The surface that this binder covers is mostly the face of two helices, lined with alanine, leucine, methionine and isoleucine and edged by glutamates. Beside it lies a loop that offers an arginine, an aspartate and a few small alanines. The target is a YCII-related domain-containing protein from Alphaproteobacteria, and the sequence used may be a single domain of it. The binder is a nanobody. Every structure and every effect on binding described here is computed by a prediction model; none has been measured in a laboratory.

Target sequence: MENIIFLIVRTDAPNSAEKRLAAMEAHIEYTISNKDRFYVGGAIRHIPDAAALGSAMIVKADSLDEARAFAAMDPFDKIGIYARTDVWLFNVGVGEWLPEDLKKF
Starting nanobody sequence: QVQLVESGGGLVQAGGSLRLSCAASGSTFRFVYMGWYRQAPGKERELVAAIDGADGSIYYADSVKGRFTISRDNAKNTVYLQMNSLKPEDTAVYYCAALGYRGLRFYWGQGTQVTVSS

Structure prediction before any mutation:
């Protein structure tokens, strides 16, 4: 079965740092419980020790609407950490860290 | 693997102070999050205080603001919780938790008992 791959980019609302700390355990549990949906994910920042600006992830989903629904299930989303979420179909082209199922593309 | 070891718990009278320590062993990686949680008998575990490993941002639960202070010593790979003006309601097992830079997994210590008598 072919995987449909989505790039999801989240931009933090102002003053989100305390909210991230308060909800971190719930966010990690969401991530771990859905680990098979992720190819990669992480926080984005300007430089290594700066505050997080948001998050980015590459996920599998059956449709754009499902990818958006999956993003909305994140406890970080529910408490208003993210000011903006962008979701795009992602054509996988190249990468050294491709899992075996993506190498068939 | 990372192991977290808490210390500093004990029995104290109301109004007293305790200082909890959590040392991370075997760690050559950065923590992105360290926090103190507590669980009283018959209650769910709750977050008490947390500190961001990158920018040093701090969170406190409302029930402990002004009484508890979280801090870290990077040279010792240790996080502290200074607990002042202790109340019987603070009685719980206190757990240190950490999230490492890679492999999104919460690591938990074994817990240390804090008992505040009236």
């Amino acid at each position: 079965m072919e995987n449909i791959i989505f790039l999801i980019v989240r931009t933090d609302a102002p003053n989100s740092a305390e909210k991230r700390l308060a909800a971190m355990e719930a966010h990690i549990e969401y991530t771990i419980s859905n680990k098979d949906r992720f190819y990669v994910g992480g926080a984005i920042r300007h430089i290594p020790d700066a505050a997080a600006l948001g998050s980015a992830m590459i996920v599998k989903a059956d449709s754009l609407d499902e990818a958006r629904a999956f993003a909305a299930m994140d406890p970080f989303d529910k408490i208003g950490i993210y000011a903006r979420t962008d979701v795009w179909l992602f054509n996988v082209g190249v990468g050294e860290w491709l899992p075996e199922d993506l190498k068939k593309f | 693997q990372v192991q977290l070891v808490e210390s500093g718990g004990g029995l104290v009278q109301a109004g007293g102070s305790l200082r909890l320590s959590c040392a991370a062993s075997g760690s050559t990686f950065r923590f992105v999050y360290m926090g103190w949680y507590r669980q009283a008998p018959g209650k769910e575990r709750e977050l008490v205080a947390a500190i961001d490993g990158a920018d040093g941002s701090i969170y406190y639960a409302d029930s402990v603001k002004g009484r508890f202070t979280i801090s870290r010593d990077n040279a010792k790979n240790t996080v502290y919780l200074q607990m002042n003006s202790l109340k019987p309601e603070d009685t719980a097992v206190y757990y240190c938790a950490a999230l490492g830079y890679r492999g999104l997994r919460f690591y938990w210590g074994q817990g240390t008992q804090v008992t505040v008598s009236s």

Residues are numbered sequentially along each chain. In the starting model, the nanobody's Y33 in CDR1 rests on the target's L21 and M24, while Y59 in CDR2 covers the target's L21 and A22. From CDR3, L99 and F106 reach the target's M24 and I28, with F106 also lying against E25. The CDR2 residues A54 and D55 meet the loop at the target's D49 and A51. The framework contributes too: the binder's R45 forms a salt bridge with the target's E25, Y37 and W108 pack against that same glutamate, and L47 sits on the target's A22.

The first variant, D55I + Y59M, changes two CDR2 positions, and it underperforms the starting design in silico. I55 still touches the target's A51 and adds A50, while M59 keeps L21 and A22 and adds E18. The contacts therefore broaden, and they do not explain the loss. The starting design remains the running best.

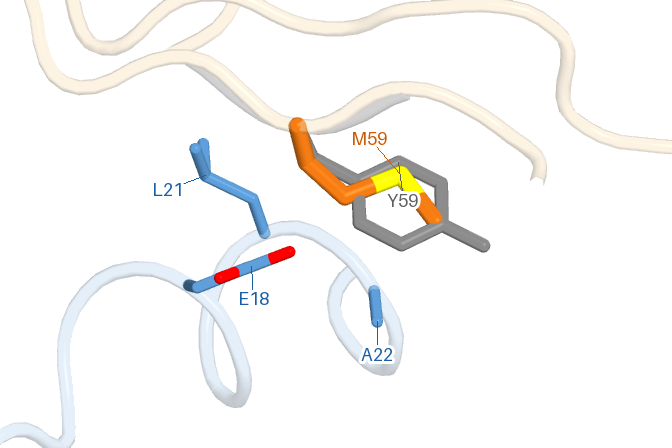
Close-up of Y59M, with the new methionine in orange, the original tyrosine in gray and the target's E18, L21 and A22 in blue. Only one of the repeated predictions is pictured each time, with dashes for its possible hydrogen bonds; the text follows the consensus of the predictions, so the two can differ.

Next comes Y33R + L104V, one mutation in CDR1 and one in CDR3; predicted binding is sharply reduced. Y33 had packed on the target's L21 and M24, and L104 had only brushed I28, T31 and I32. The model no longer places the variant reliably, so its new contacts cannot be read. A likely factor is that arginine brings a positive charge to a nonpolar patch, though L104V changes at the same time.

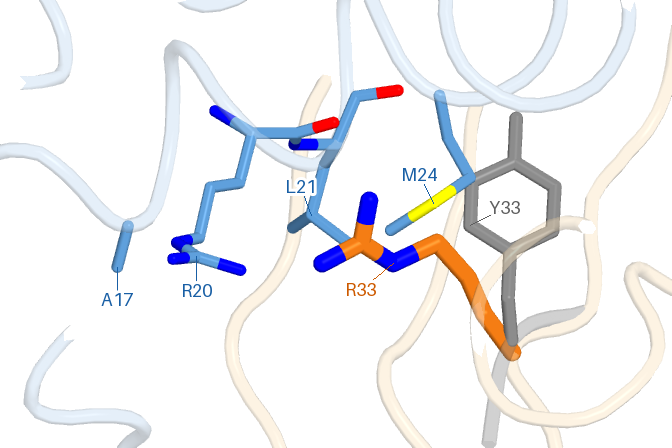
Close-up of Y33R laid onto the earlier design's pose, near the target's A17, R20, L21 and M24.

Y33W + D52N + Y59K combines a CDR1 mutation with two in CDR2, and it falls far below the running best in silico. The two tyrosines had covered L21, M24 and A22 of the target between them, and D52 had grazed L21. No dependable placement is predicted for the replacements. Lysine's charge probably suits L21 and A22 poorly, but three simultaneous mutations leave the cause open.

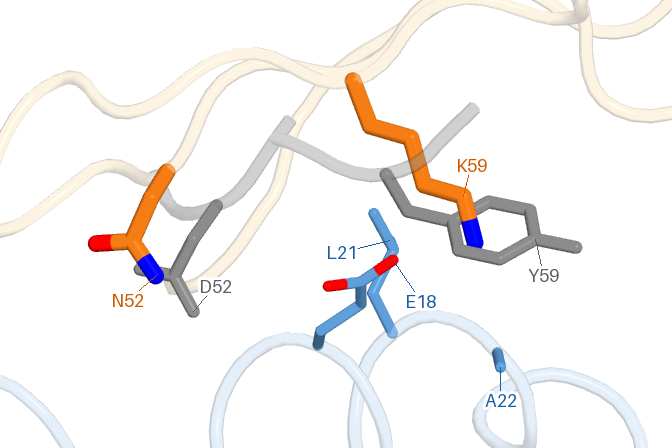
Close-up of Y59K and D52N near the target's E18, L21 and A22.

In Y33W + L104M + F106H, tryptophan appears again in CDR1, now beside two CDR3 mutations. Predicted binding is again sharply reduced, and the model loses its confident placement. F106 had packed on the target's M24, E25 and I28; histidine is more polar than phenylalanine, which may cost it the hold on M24 and I28. No single mutation can be blamed.

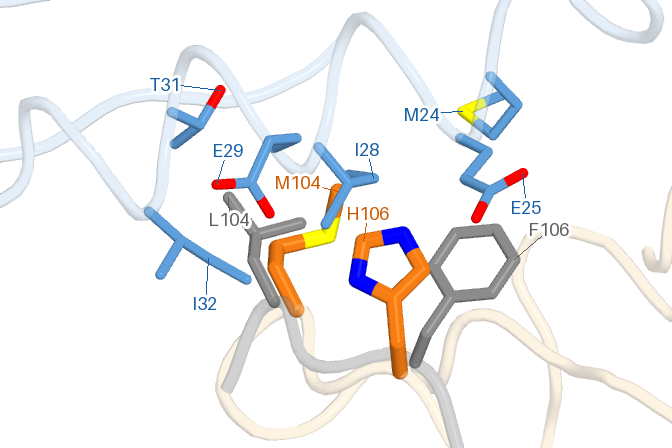
Close-up of L104M and F106H laid onto the earlier design's pose, near the target's M24, E25, I28, E29, T31 and I32.

The variant A54G + L104I makes two quieter mutations, in CDR2 and CDR3, and predicted binding is essentially unchanged. G54 has no side chain to lay against the target's D49 and now only grazes it. I104 keeps the same light touch on I28, T31 and I32 that leucine had. Apparently little depended on either side chain, and the starting design is retained.

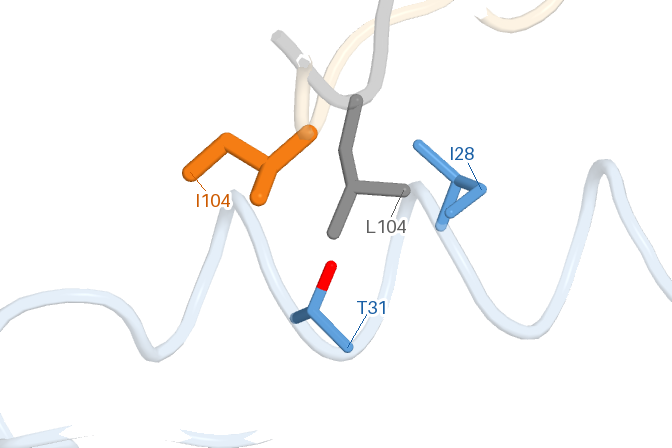
Close-up of L104I near the target's I28 and T31.

A54I + L99W enlarges one side chain in CDR2 and one in CDR3, and it outperforms the running best in silico. I54 packs on the target's R45 as well as D49, where alanine reached only D49. W99 keeps I28 but gives up M24, and the binder's Y101 gains a hydrogen bond to the target's R45. The larger isoleucine plausibly covers more of the loop, though the gain belongs to the pair. Both mutations are carried forward.

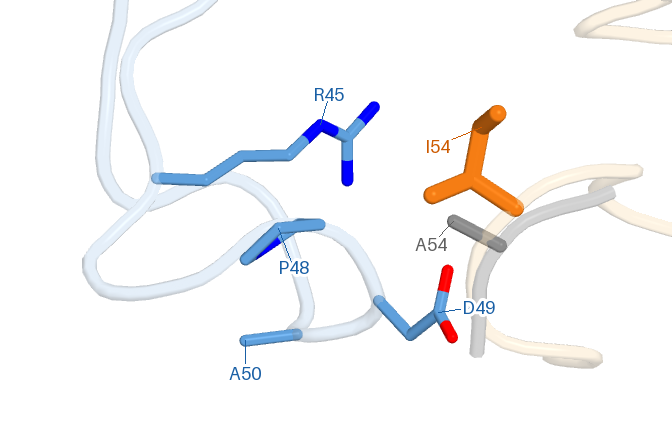
Close-up of A54I near the target's R45, P48, D49 and A50.

On this new background, Y33F + F106D alters CDR1 and CDR3, and predicted binding is sharply reduced. Y33 had packed on the target's L21 and M24, and F106 on E25 and I28; neither replacement is placed with confidence. Aspartate would set a negative charge near the target's E25 and against nonpolar I28, a probable source of trouble. The variant does not separate that from the effect of Y33F.

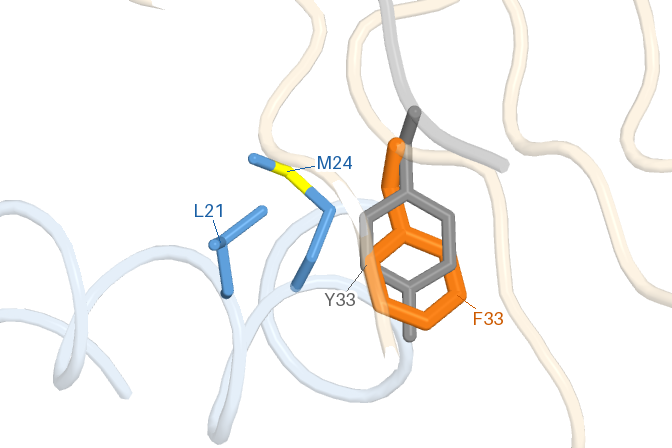
Close-up of Y33F laid onto the earlier design's pose, near the target's L21 and M24.

F29D + Y33F pairs the same phenylalanine with a different CDR1 mutation, and this variant outperforms the running best in silico. F33 holds L21 and M24 just as tyrosine did, so the hydroxyl seems dispensable there. Position 29 has no steady contact with the target before or after. Elsewhere, the binder's R30 gains a salt bridge with the target's D49, Y101 packs on A43, and F106 regains M24. How the two mutations share the credit is unknown, and both are kept.

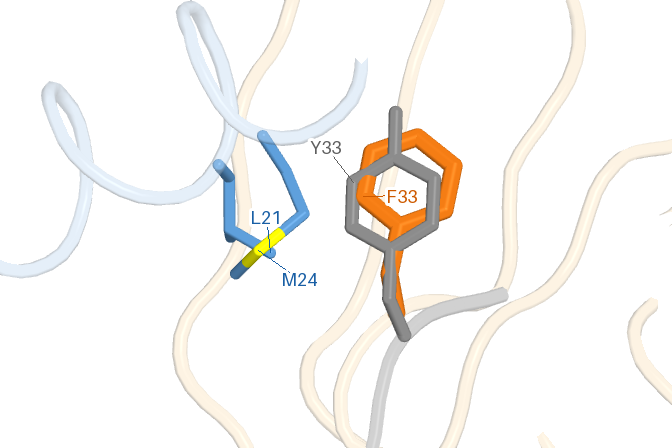
Close-up of Y33F near the target's L21 and M24.

D52N + Y59R returns to CDR2, and predicted binding is sharply reduced. In the running best, Y59 covers the target's E18, L21 and A22, while D52 just reaches L21 and R45. The variant has no trustworthy placement. Arginine could in principle attract E18, but its charge probably fits L21 and A22 badly; D52N remains a possible contributor.

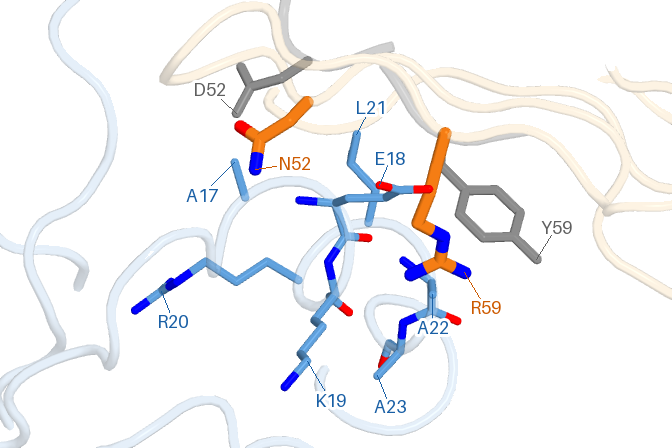
Close-up of Y59R and D52N laid onto the earlier design's pose, near the target's A17, E18, K19, R20, L21, A22 and A23.

With G100R + F106Y, both mutations fall in CDR3, and the variant underperforms the running best in silico. R100, like G100, makes no steady contact. Y106 gains a hydrogen bond to the backbone of the target's E29 and touches I32, but it leaves M24 and E25. The binder's Y101 also loses A43 and its hydrogen bond to R45. One new polar contact probably does not repay those losses.

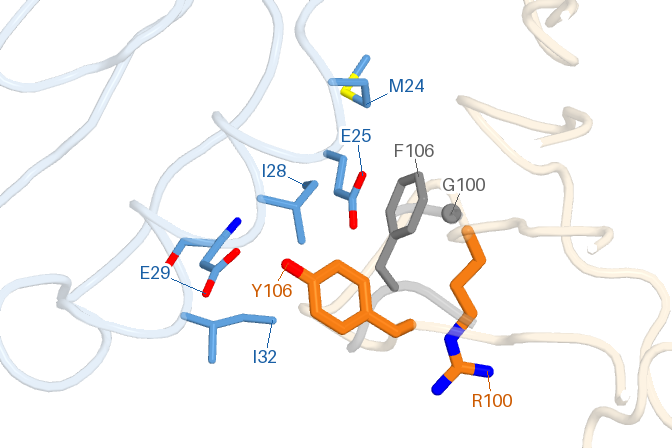
Close-up of F106Y and G100R near the target's M24, E25, I28, E29 and I32.

I51F + Y59W puts two bulkier aromatic residues into or near CDR2's contact surface, and predicted binding drops sharply. W59 still packs on E18, L21 and A22, and F51 grazes L21 as isoleucine did. The losses lie in CDR3, where Y101 drops both A43 and R45 and F106 drops M24. The added bulk may disturb the fit at a distance, but which mutation does so is unresolved.

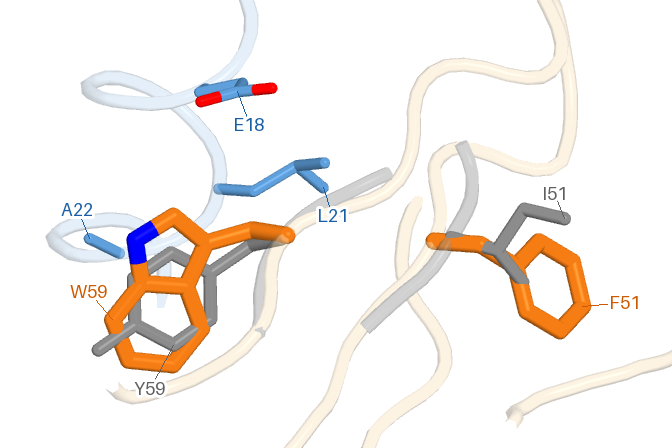
Close-up of Y59W and I51F near the target's E18, L21 and A22.

D52K + Y59Q + Y101F spans CDR2 and CDR3, and it too falls far short of the running best in silico. Y59 had covered E18, L21 and A22, and Y101 had packed on A43 and hydrogen-bonded to the target's R45. None of the replacements is confidently placed. Phenylalanine lacks the hydroxyl needed to keep that side-chain hydrogen bond, a plausible part of the loss among three mutations.

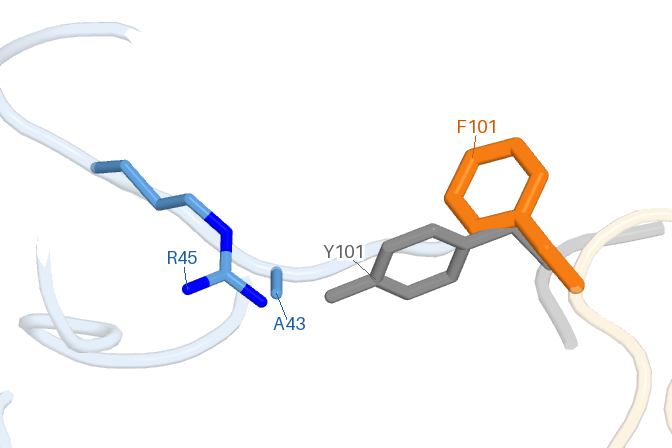
Close-up of Y101F laid onto the earlier design's pose, near the target's A43 and R45.

D55S + I58T + G100R makes two CDR2 mutations and one in CDR3, and predicted binding is improved. This happens even though D55 had come to form a salt bridge with the target's R45, which serine gives up while still packing on A51. T58 grazes E18 and L21 as isoleucine did, and R100 again touches nothing steadily. The contacts do not account for the gain. All three mutations enter the running best.

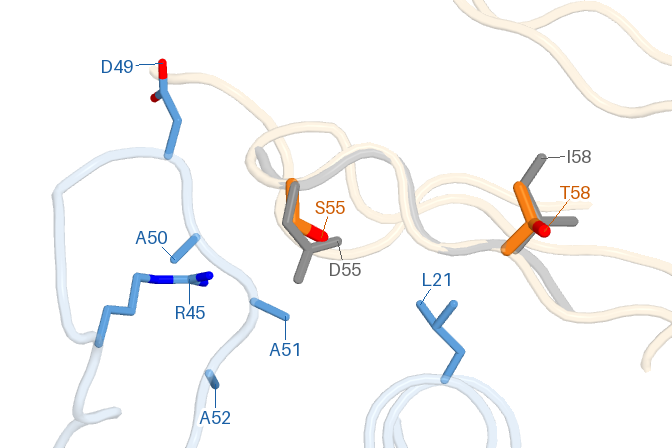
Close-up of D55S and I58T near the target's L21, R45, D49, A50, A51 and A52.

I54T + S55A + F106I trims two CDR2 side chains and replaces the CDR3 phenylalanine; the variant underperforms the running best in silico. T54 still meets R45 and D49, and A55 still meets A51. I106, however, keeps E25 and I28 but loses M24, and Y101 loses A43. Isoleucine lacks the broad aromatic ring of phenylalanine, which may explain the thinner coverage.

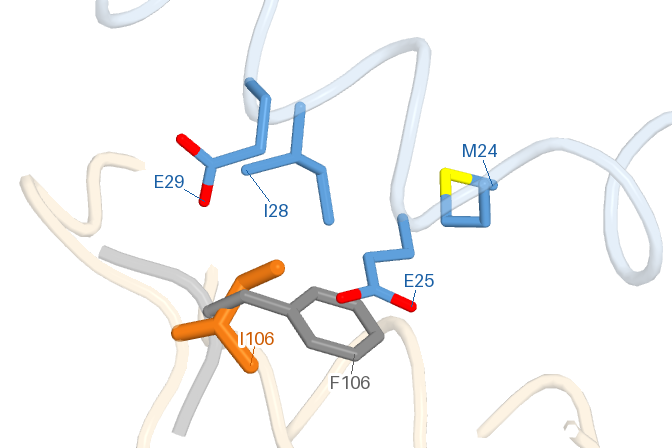
Close-up of F106I near the target's M24, E25, I28 and E29.

For S55Y + Y59W, two larger aromatic residues in CDR2, predicted binding is practically unchanged. Y55 extends its contacts from A51 to A17 and A50, and W59 keeps E18, L21 and A22. Meanwhile I54 lets go of the target's R45. The gain and the loss may offset each other, and the running best stays as it was.

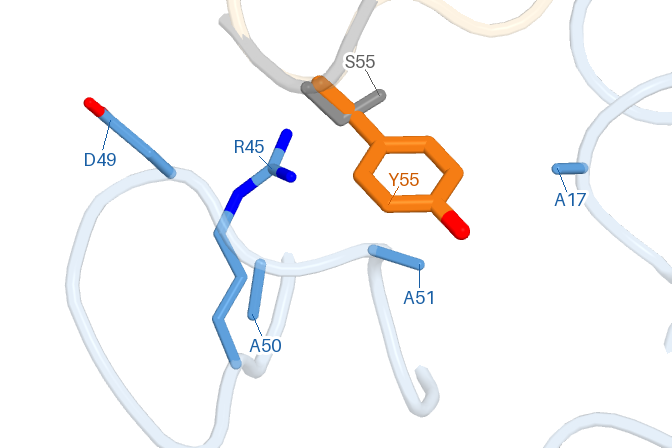
Close-up of S55Y near the target's A17, R45, D49, A50 and A51.

W99S + F106Y alters two CDR3 contact residues, and predicted binding is sharply reduced. W99 had packed on I28, and F106 on M24, E25 and I28; the model now gives no reliable position for either replacement. Serine is small and polar, so it probably covers I28 poorly, although F106Y may also contribute.

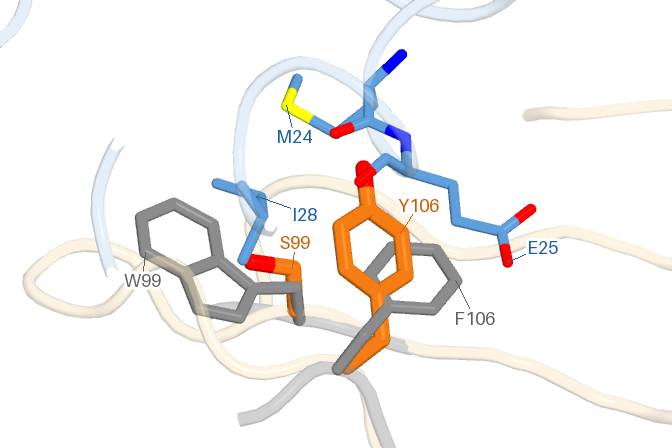
Close-up of F106Y and W99S laid onto the earlier design's pose, near the target's M24, E25 and I28.

The overall best is therefore the variant that took in D55S + I58T + G100R on top of A54I, L99W, F29D and Y33F. It is predicted to outperform the starting design by a wide margin.

Final nanobody sequence: QVQLVESGGGLVQAGGSLRLSCAASGSTDRFVFMGWYRQAPGKERELVAAIDGISGSTYYADSVKGRFTISRDNAKNTVYLQMNSLKPEDTAVYYCAAWRYRGLRFYWGQGTQVTVSS

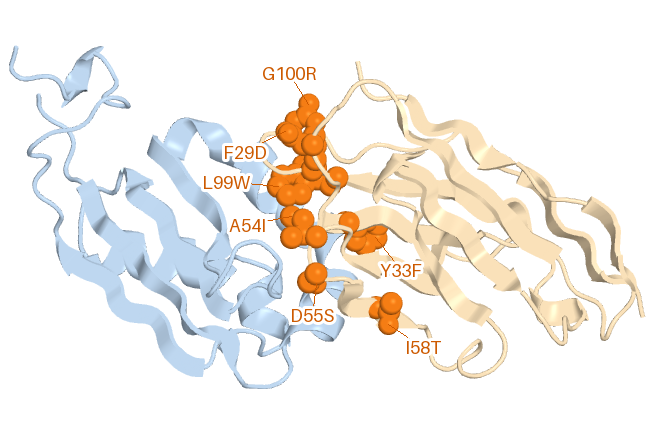
The whole final complex, with the target in pale blue, the binder in pale orange and the side chains that differ from the start shown as orange spheres.

What this target wants, according to the predictions, is a nonpolar, largely aromatic surface against its helices. Binder position 106 is the most consistent: phenylalanine is present in every improved variant, while histidine, aspartate, tyrosine and isoleucine all appear in weaker ones, always with companion mutations. Position 33 accepts tyrosine or phenylalanine over the target's L21 and M24; arginine and tryptophan appear only in variants that fare far worse. Position 59 favors tyrosine. Tryptophan is tolerated in one pairing but not in another, and lysine, arginine and glutamine coincide with large losses, though D52 changes each time as well. That leaves D52 itself untested, and best left alone.

At the loop, isoleucine at position 54 suits the target's R45 and D49, and Y101 adds a hydrogen bond to that arginine. Position 55 is more forgiving, since serine replaces aspartate in an improved variant despite a lost salt bridge. Tryptophan at 99 belongs to an improved pair, while serine there accompanies a steep loss. The framework contacts, including the salt bridge between the binder's R45 and the target's E25, are never varied, so their importance is assumed rather than tested. The predictions favor keeping the aromatic core, filling the loop contact with a nonpolar side chain, and avoiding charged or strongly polar replacements where the binder meets L21, M24 and I28.